Q: The target is a minor tail protein from Vibrionaceae: MTLPVFPPTIRLVMGYEEEVDLGVERTNMDGGIAKQRPKYSLPIVVRKAKVVAVSFADKTAFDRWYIDDLKGAAWFTYQDPLRAGGTVTARFKNPSLTWTMVAGQLWESNVEIESIGGL

The starting nanobody, numbered sequentially along its chain, is: QVQLQESGGGLVQAGGSLRLSCTVSGRTSNGHVLGWFRQAAGKGREFVAAMLWDLDVTYHTDSVKGRFTISKDSAKNTMYLQMNSLKPEDTAVYYCAHRGPGGNGLDLGNFDNWGQGTQVTVSS

A: All structures and binding outcomes here are predictions, with no measurements behind them.

Q: If the L106F mutant were built, would it beat the starting design at binding?

A: Yes, it is expected to. In CDR3, the binder's Leu106 rests against target Val102. Phenylalanine keeps that contact and also reaches the target's own Leu106, so the larger ring probably covers this hydrophobic patch better. This becomes the running best.

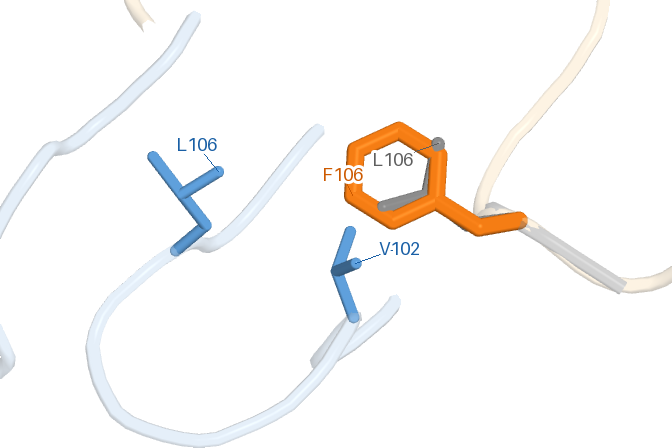
L106F, with the old side chain gray, the new one orange, and target Val102 and Leu106 blue. In every panel, a dashed line is a polar contact in that particular model; the text follows the consensus of the predictions, so the two can differ.

Q: Is G105Q an upgrade?

A: No, a large predicted downgrade. The backbone of CDR3's Gly105 hydrogen-bonds to target Glu108, and with glutamine no reliable complex emerges. The loop may lack room for a side chain here.

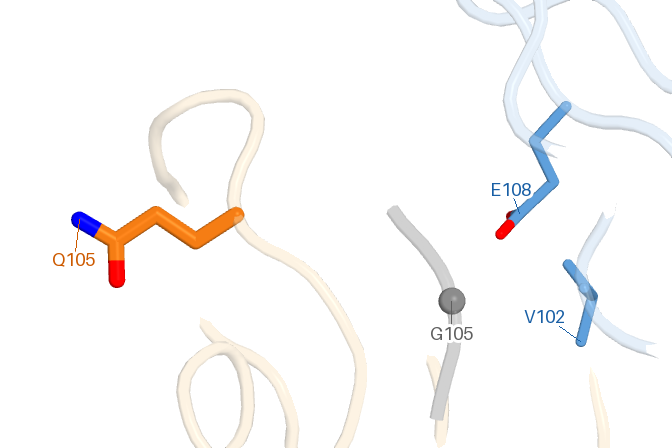
G105Q overlaid on the earlier pose, near target Val102 and Glu108.

Q: Could N104Q with F106M boost binding?

A: No, it is predicted to reduce binding. CDR3's Asn104 hydrogen-bonds to target Lys50 and lies against Thr100. Glutamine trades the Lys50 bond for bonds to target Thr98, Thr100, Glu108 and Asn110, while methionine keeps target Val102 but loses Leu106. Extra hydrogen bonds do not guarantee a better design.

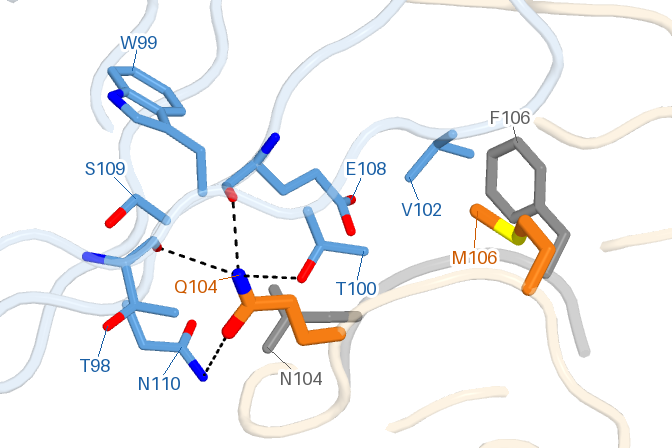
N104Q and F106M near target Thr98, Thr100, Val102, Glu108 and Asn110.

Q: In the model, does N30W with G102P tighten or loosen the complex?

A: It greatly loosens the modelled complex, leaving no dependable placement. CDR1's Asn30 bonds to the backbone of target Met14, and CDR3's Gly102 backbone bonds to target Asn110. Tryptophan's bulk or proline's rigidity could disrupt these links.

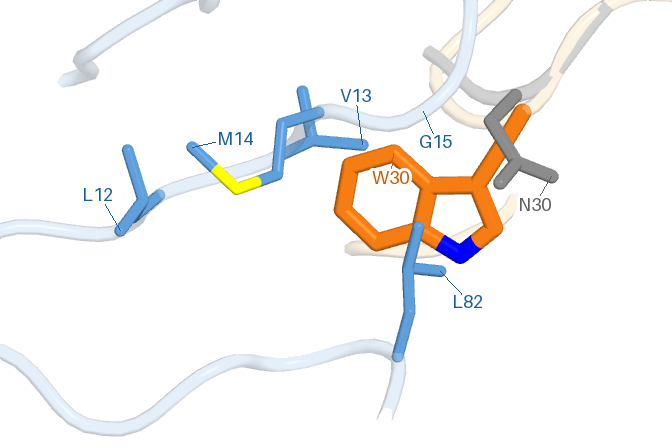
N30W overlaid on the earlier pose, near target Val13, Met14 and Gly15.

Q: Does binding get worse or better with Y59I and N104T?

A: Worse, the prediction says. In CDR2, isoleucine keeps Tyr59's contact with target Ala103 and adds target Leu106, which the binder's Phe106 stops touching. The binder's Thr104 still meets target Thr100 but lacks the bond to Lys50. Either mutation could be responsible.

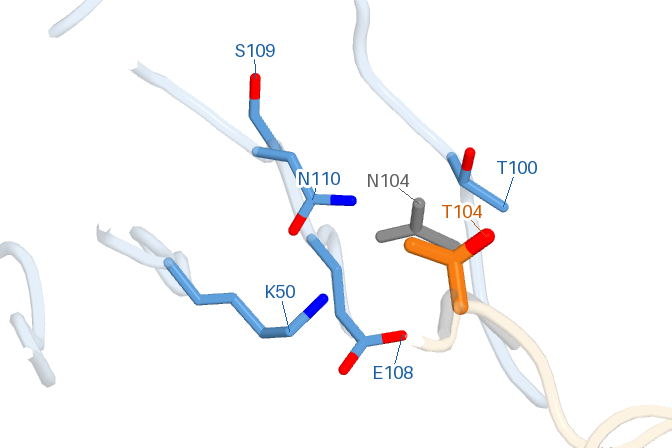
N104T near target Lys50 and Thr100.

Q: If G31D and G105R were made, would binding suffer?

A: Yes, it is predicted to suffer badly, with no convincing complex. CDR1's Gly31 only grazes target Val13, while the binder's Gly105 bonds to target Glu108. Charged side chains may not fit where these glycines sit.

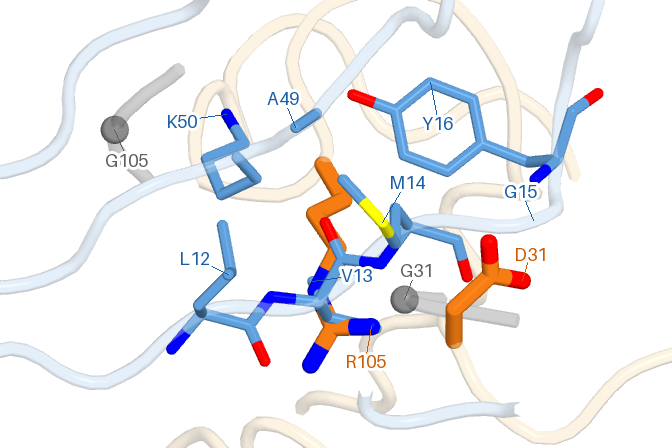
G31D and G105R overlaid on the earlier pose, with target Val13, Tyr16 and Lys50.

Q: Would a mutant with V57R and F106M beat the running best?

A: Probably not; it is expected to fall far short, and its placement is uncertain. CDR2's Val57 nestles against target Arg11 and Val54, so arginine might meet charge repulsion. The binder also gives up its Phe106 ring, though an earlier mutant with methionine there still docks.

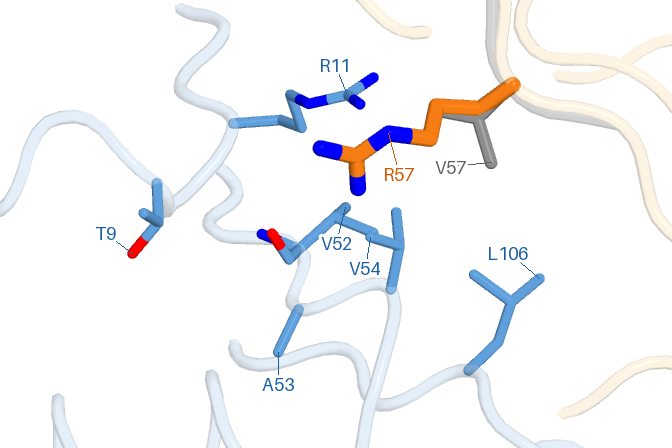
V57R overlaid on the earlier pose, near target Arg11 and Val54.

Q: Is N30Y with D54G an upgrade?

A: No, a steep predicted downgrade, without a settled binding mode. Tyrosine may be unable to reproduce the binder's Asn30 bond to target Met14. CDR2's Asp54 only brushes target Val13, but glycine could make that loop floppier.

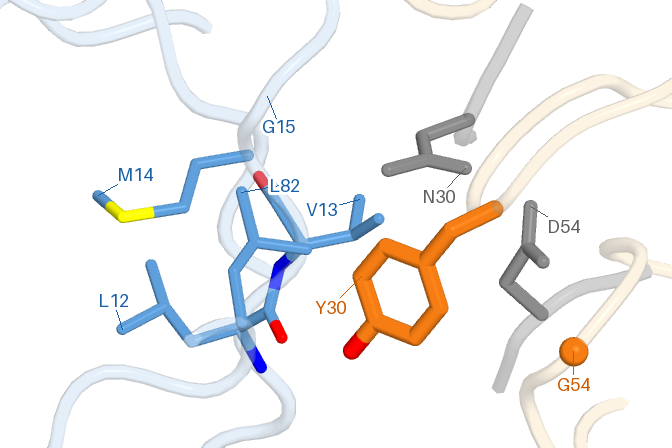
N30Y and D54G overlaid on the earlier pose, near target Val13 and Met14.

Q: Could G102Y with G105L strengthen binding?

A: No, it is expected to weaken binding sharply, and no trustworthy arrangement appears. These CDR3 glycines bond through their backbones to target Asn110 and Glu108, and bulky replacements plausibly prevent so close an approach.

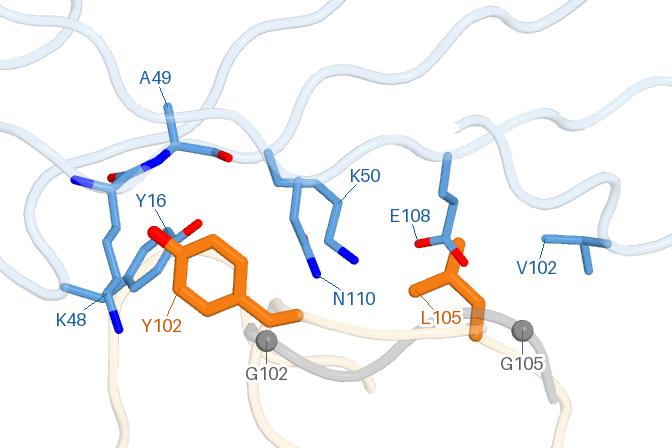
G102Y and G105L overlaid on the earlier pose, near target Lys50, Glu108 and Asn110.

Q: Does S29F with Y59H tighten or loosen the modelled complex?

A: In the model it loosens it severely, leaving the new contacts uncertain. CDR1's Ser29 skims target Tyr16, and the binder's Tyr59 leans on target Ala103. These contacts don't explain so large a loss.

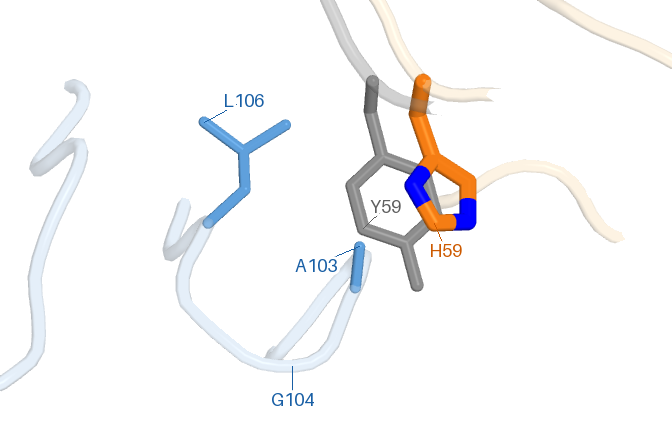
Y59H near target Ala103, Gly104 and Leu106.

Q: Is binding worse or better with G31L?

A: It is predicted to be much worse, with no clear docking position. The binder's Gly31 hardly meets target Val13, so lost contact is a poor explanation. Leucine may alter CDR1's shape in this design.

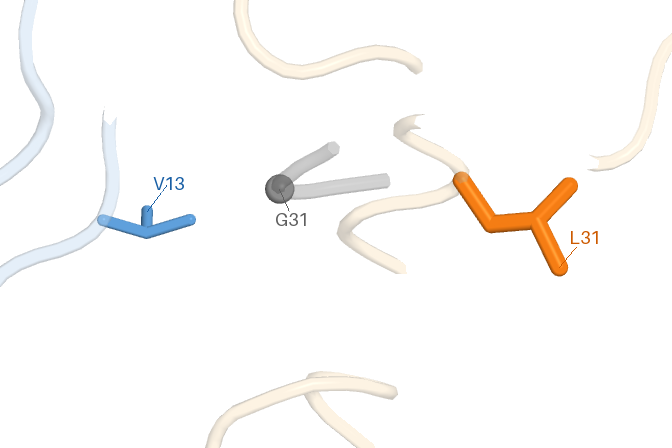
G31L overlaid on the earlier pose, beside target Val13.

Q: Would binding suffer with V57S?

A: Yes, heavily, according to the prediction, which yields no reliable complex. Small, polar serine probably cannot replace valine's packing against target Val54 and Arg11. The running best still carries only L106F.

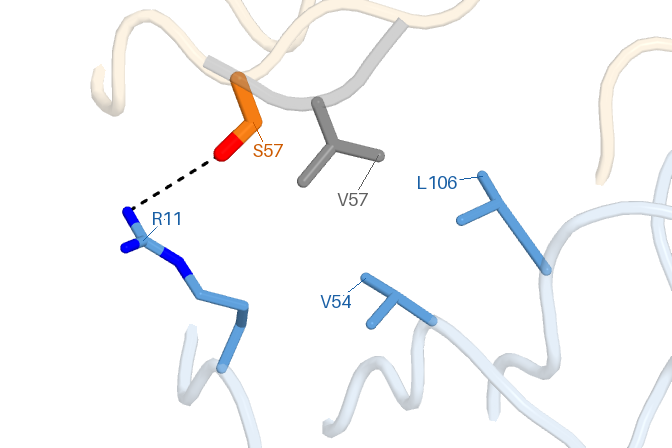
V57S near target Arg11, Val54 and Leu106.

Q: If built, would a mutant with L52H and Y59V outbind the running best?

A: Yes, that is the prediction. CDR2's Leu52 sits against target Val52, whereas histidine hydrogen-bonds to target Glu108. The binder's Val59 only grazes target Val102, Ala103 and Leu106, and its Phe106 loses target Leu106. The new bond may outweigh the lost packing, though neither mutation is isolated. Both carry forward.

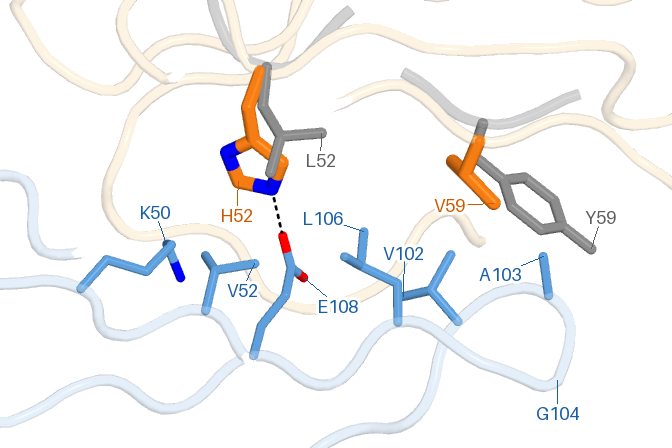
L52H and Y59V near target Val52, Ala103, Leu106 and Glu108.

Q: Is H52Y with G102S an upgrade?

A: Yes, a predicted upgrade. Tyrosine keeps the bond to target Glu108 and adds packing against target Val52, Leu106 and Glu108, while serine preserves the backbone bond to target Asn110. Elsewhere, the binder's Asn104 switches its bond from target Lys50 to Thr100, its Pro101 loses a bond to Lys50, and its Val57 leaves target Leu106. A ring with a polar tip seems suited to this mixed surface, but serine may contribute too. Both join the running best.

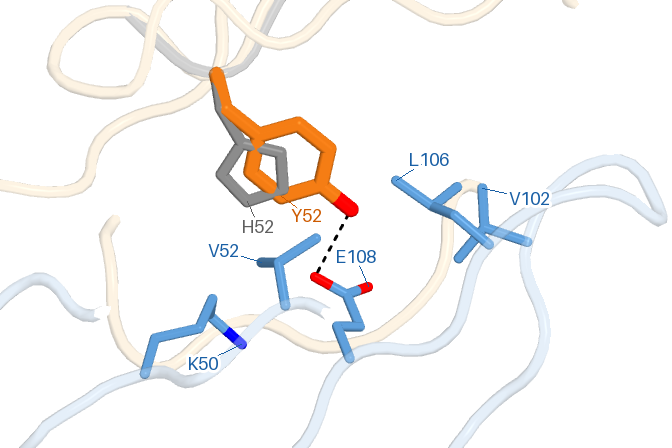
H52Y near target Val52, Leu106 and Glu108.

Q: Could G103F with G105A boost binding?

A: No, it is predicted to cut binding drastically, leaving no credible complex. The backbones of these CDR3 glycines bond to target Lys50 and Glu108. Added side chains may crowd the target's strands or reshape the loop.

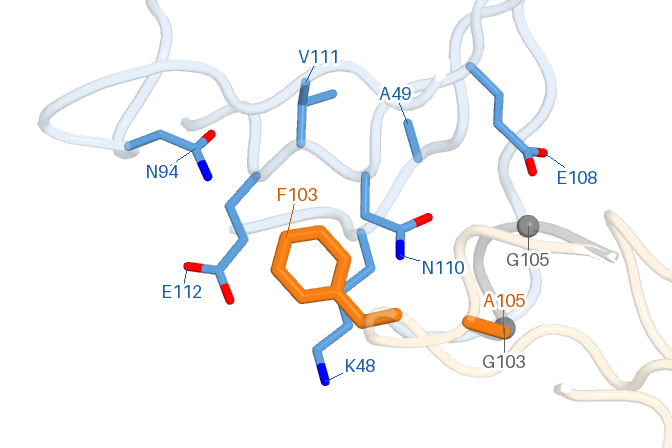
G103F and G105A overlaid on the earlier pose, near target Lys48, Glu108 and Asn110.

Q: In the model, does P101I with S102N tighten or loosen the complex?

A: It loosens the computed complex. CDR3's Pro101 lies against target Tyr16; isoleucine instead meets target Ala49 and Lys50, with a backbone bond to the latter. Asparagine retains the backbone bond to target Asn110. Losing proline's stiffness or its aromatic partner may matter, but the two mutations can't be separated.

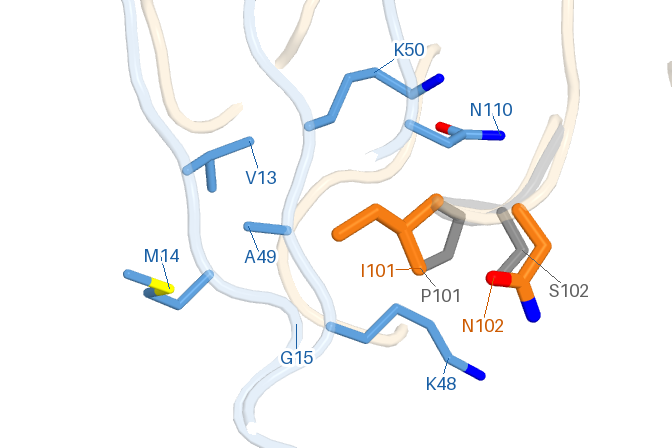
P101I and S102N near target Ala49, Lys50 and Asn110.

Q: Does binding get worse or better with G31L and F106I?

A: It is expected to get worse. Isoleucine still touches target Val102, but the binder's Leu31 finds no lasting partner. Despite new bonds to target Arg11 and Lys50, the binder loses Asn30's bond to target Met14 and some CDR2 packing. A disturbed CDR1 is again plausible, though F106I may share the blame.

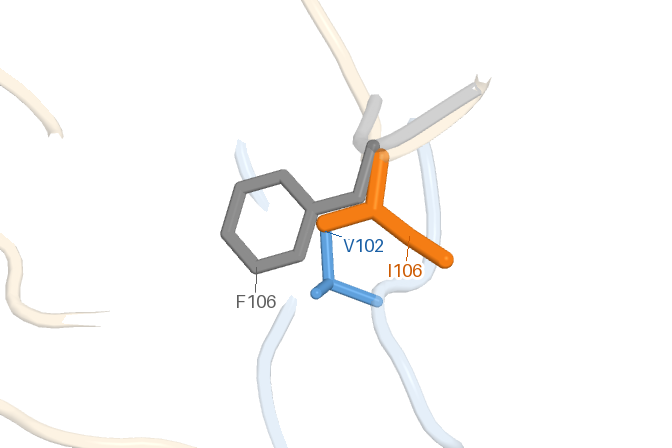
F106I beside target Val102.

Q: Which design is best overall?

A: The one carrying L52Y, Y59V, G102S and L106F, which has a confidently modelled interface and is predicted to bind far better than the start: QVQLQESGGGLVQAGGSLRLSCTVSGRTSNGHVLGWFRQAAGKGREFVAAMYWDLDVTVHTDSVKGRFTISKDSAKNTMYLQMNSLKPEDTAVYYCAHRGPSGNGFDLGNFDNWGQGTQVTVSS

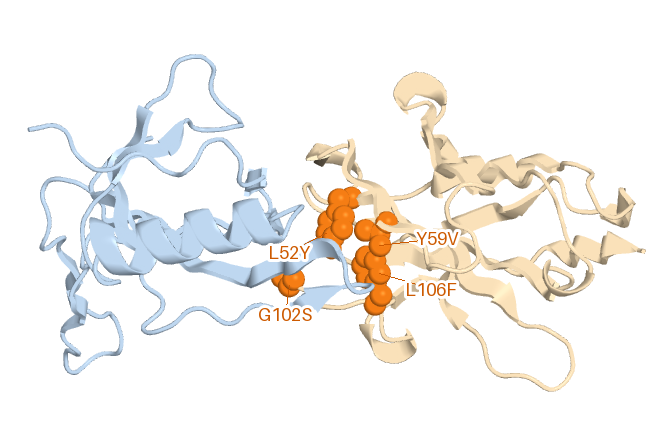
The final complex, with the target pale blue, the binder pale orange and the mutated side chains as orange spheres.

Q: What does this target want from a binder?

A: The predictions favor aromatic side chains over its exposed hydrophobic strands: binder Phe106 on target Val102, and binder Tyr52 on target Val52 and Leu106, with a hydrogen bond to Glu108. Aliphatic binder residues Leu55, Val57 and Val59 extend that packing from target Arg11, Val13 and Val54 to Gln105 and Leu106.

They also favor a close-lying CDR3, whose small Ser102, Gly103 and Gly105 make backbone bonds to target Asn110, Lys50 and Glu108. Around these, the binder's Arg99 forms a salt bridge with target Glu108, its Pro101 meets Tyr16, and its Asn104 and Asn30 bond to Thr100 and Met14.

They disfavor serine at binder position 57 and leucine at 31. Every mutant that replaces the binder's Gly105 or puts an aromatic at position 30 also fares far worse, although among these only G105Q is seen alone.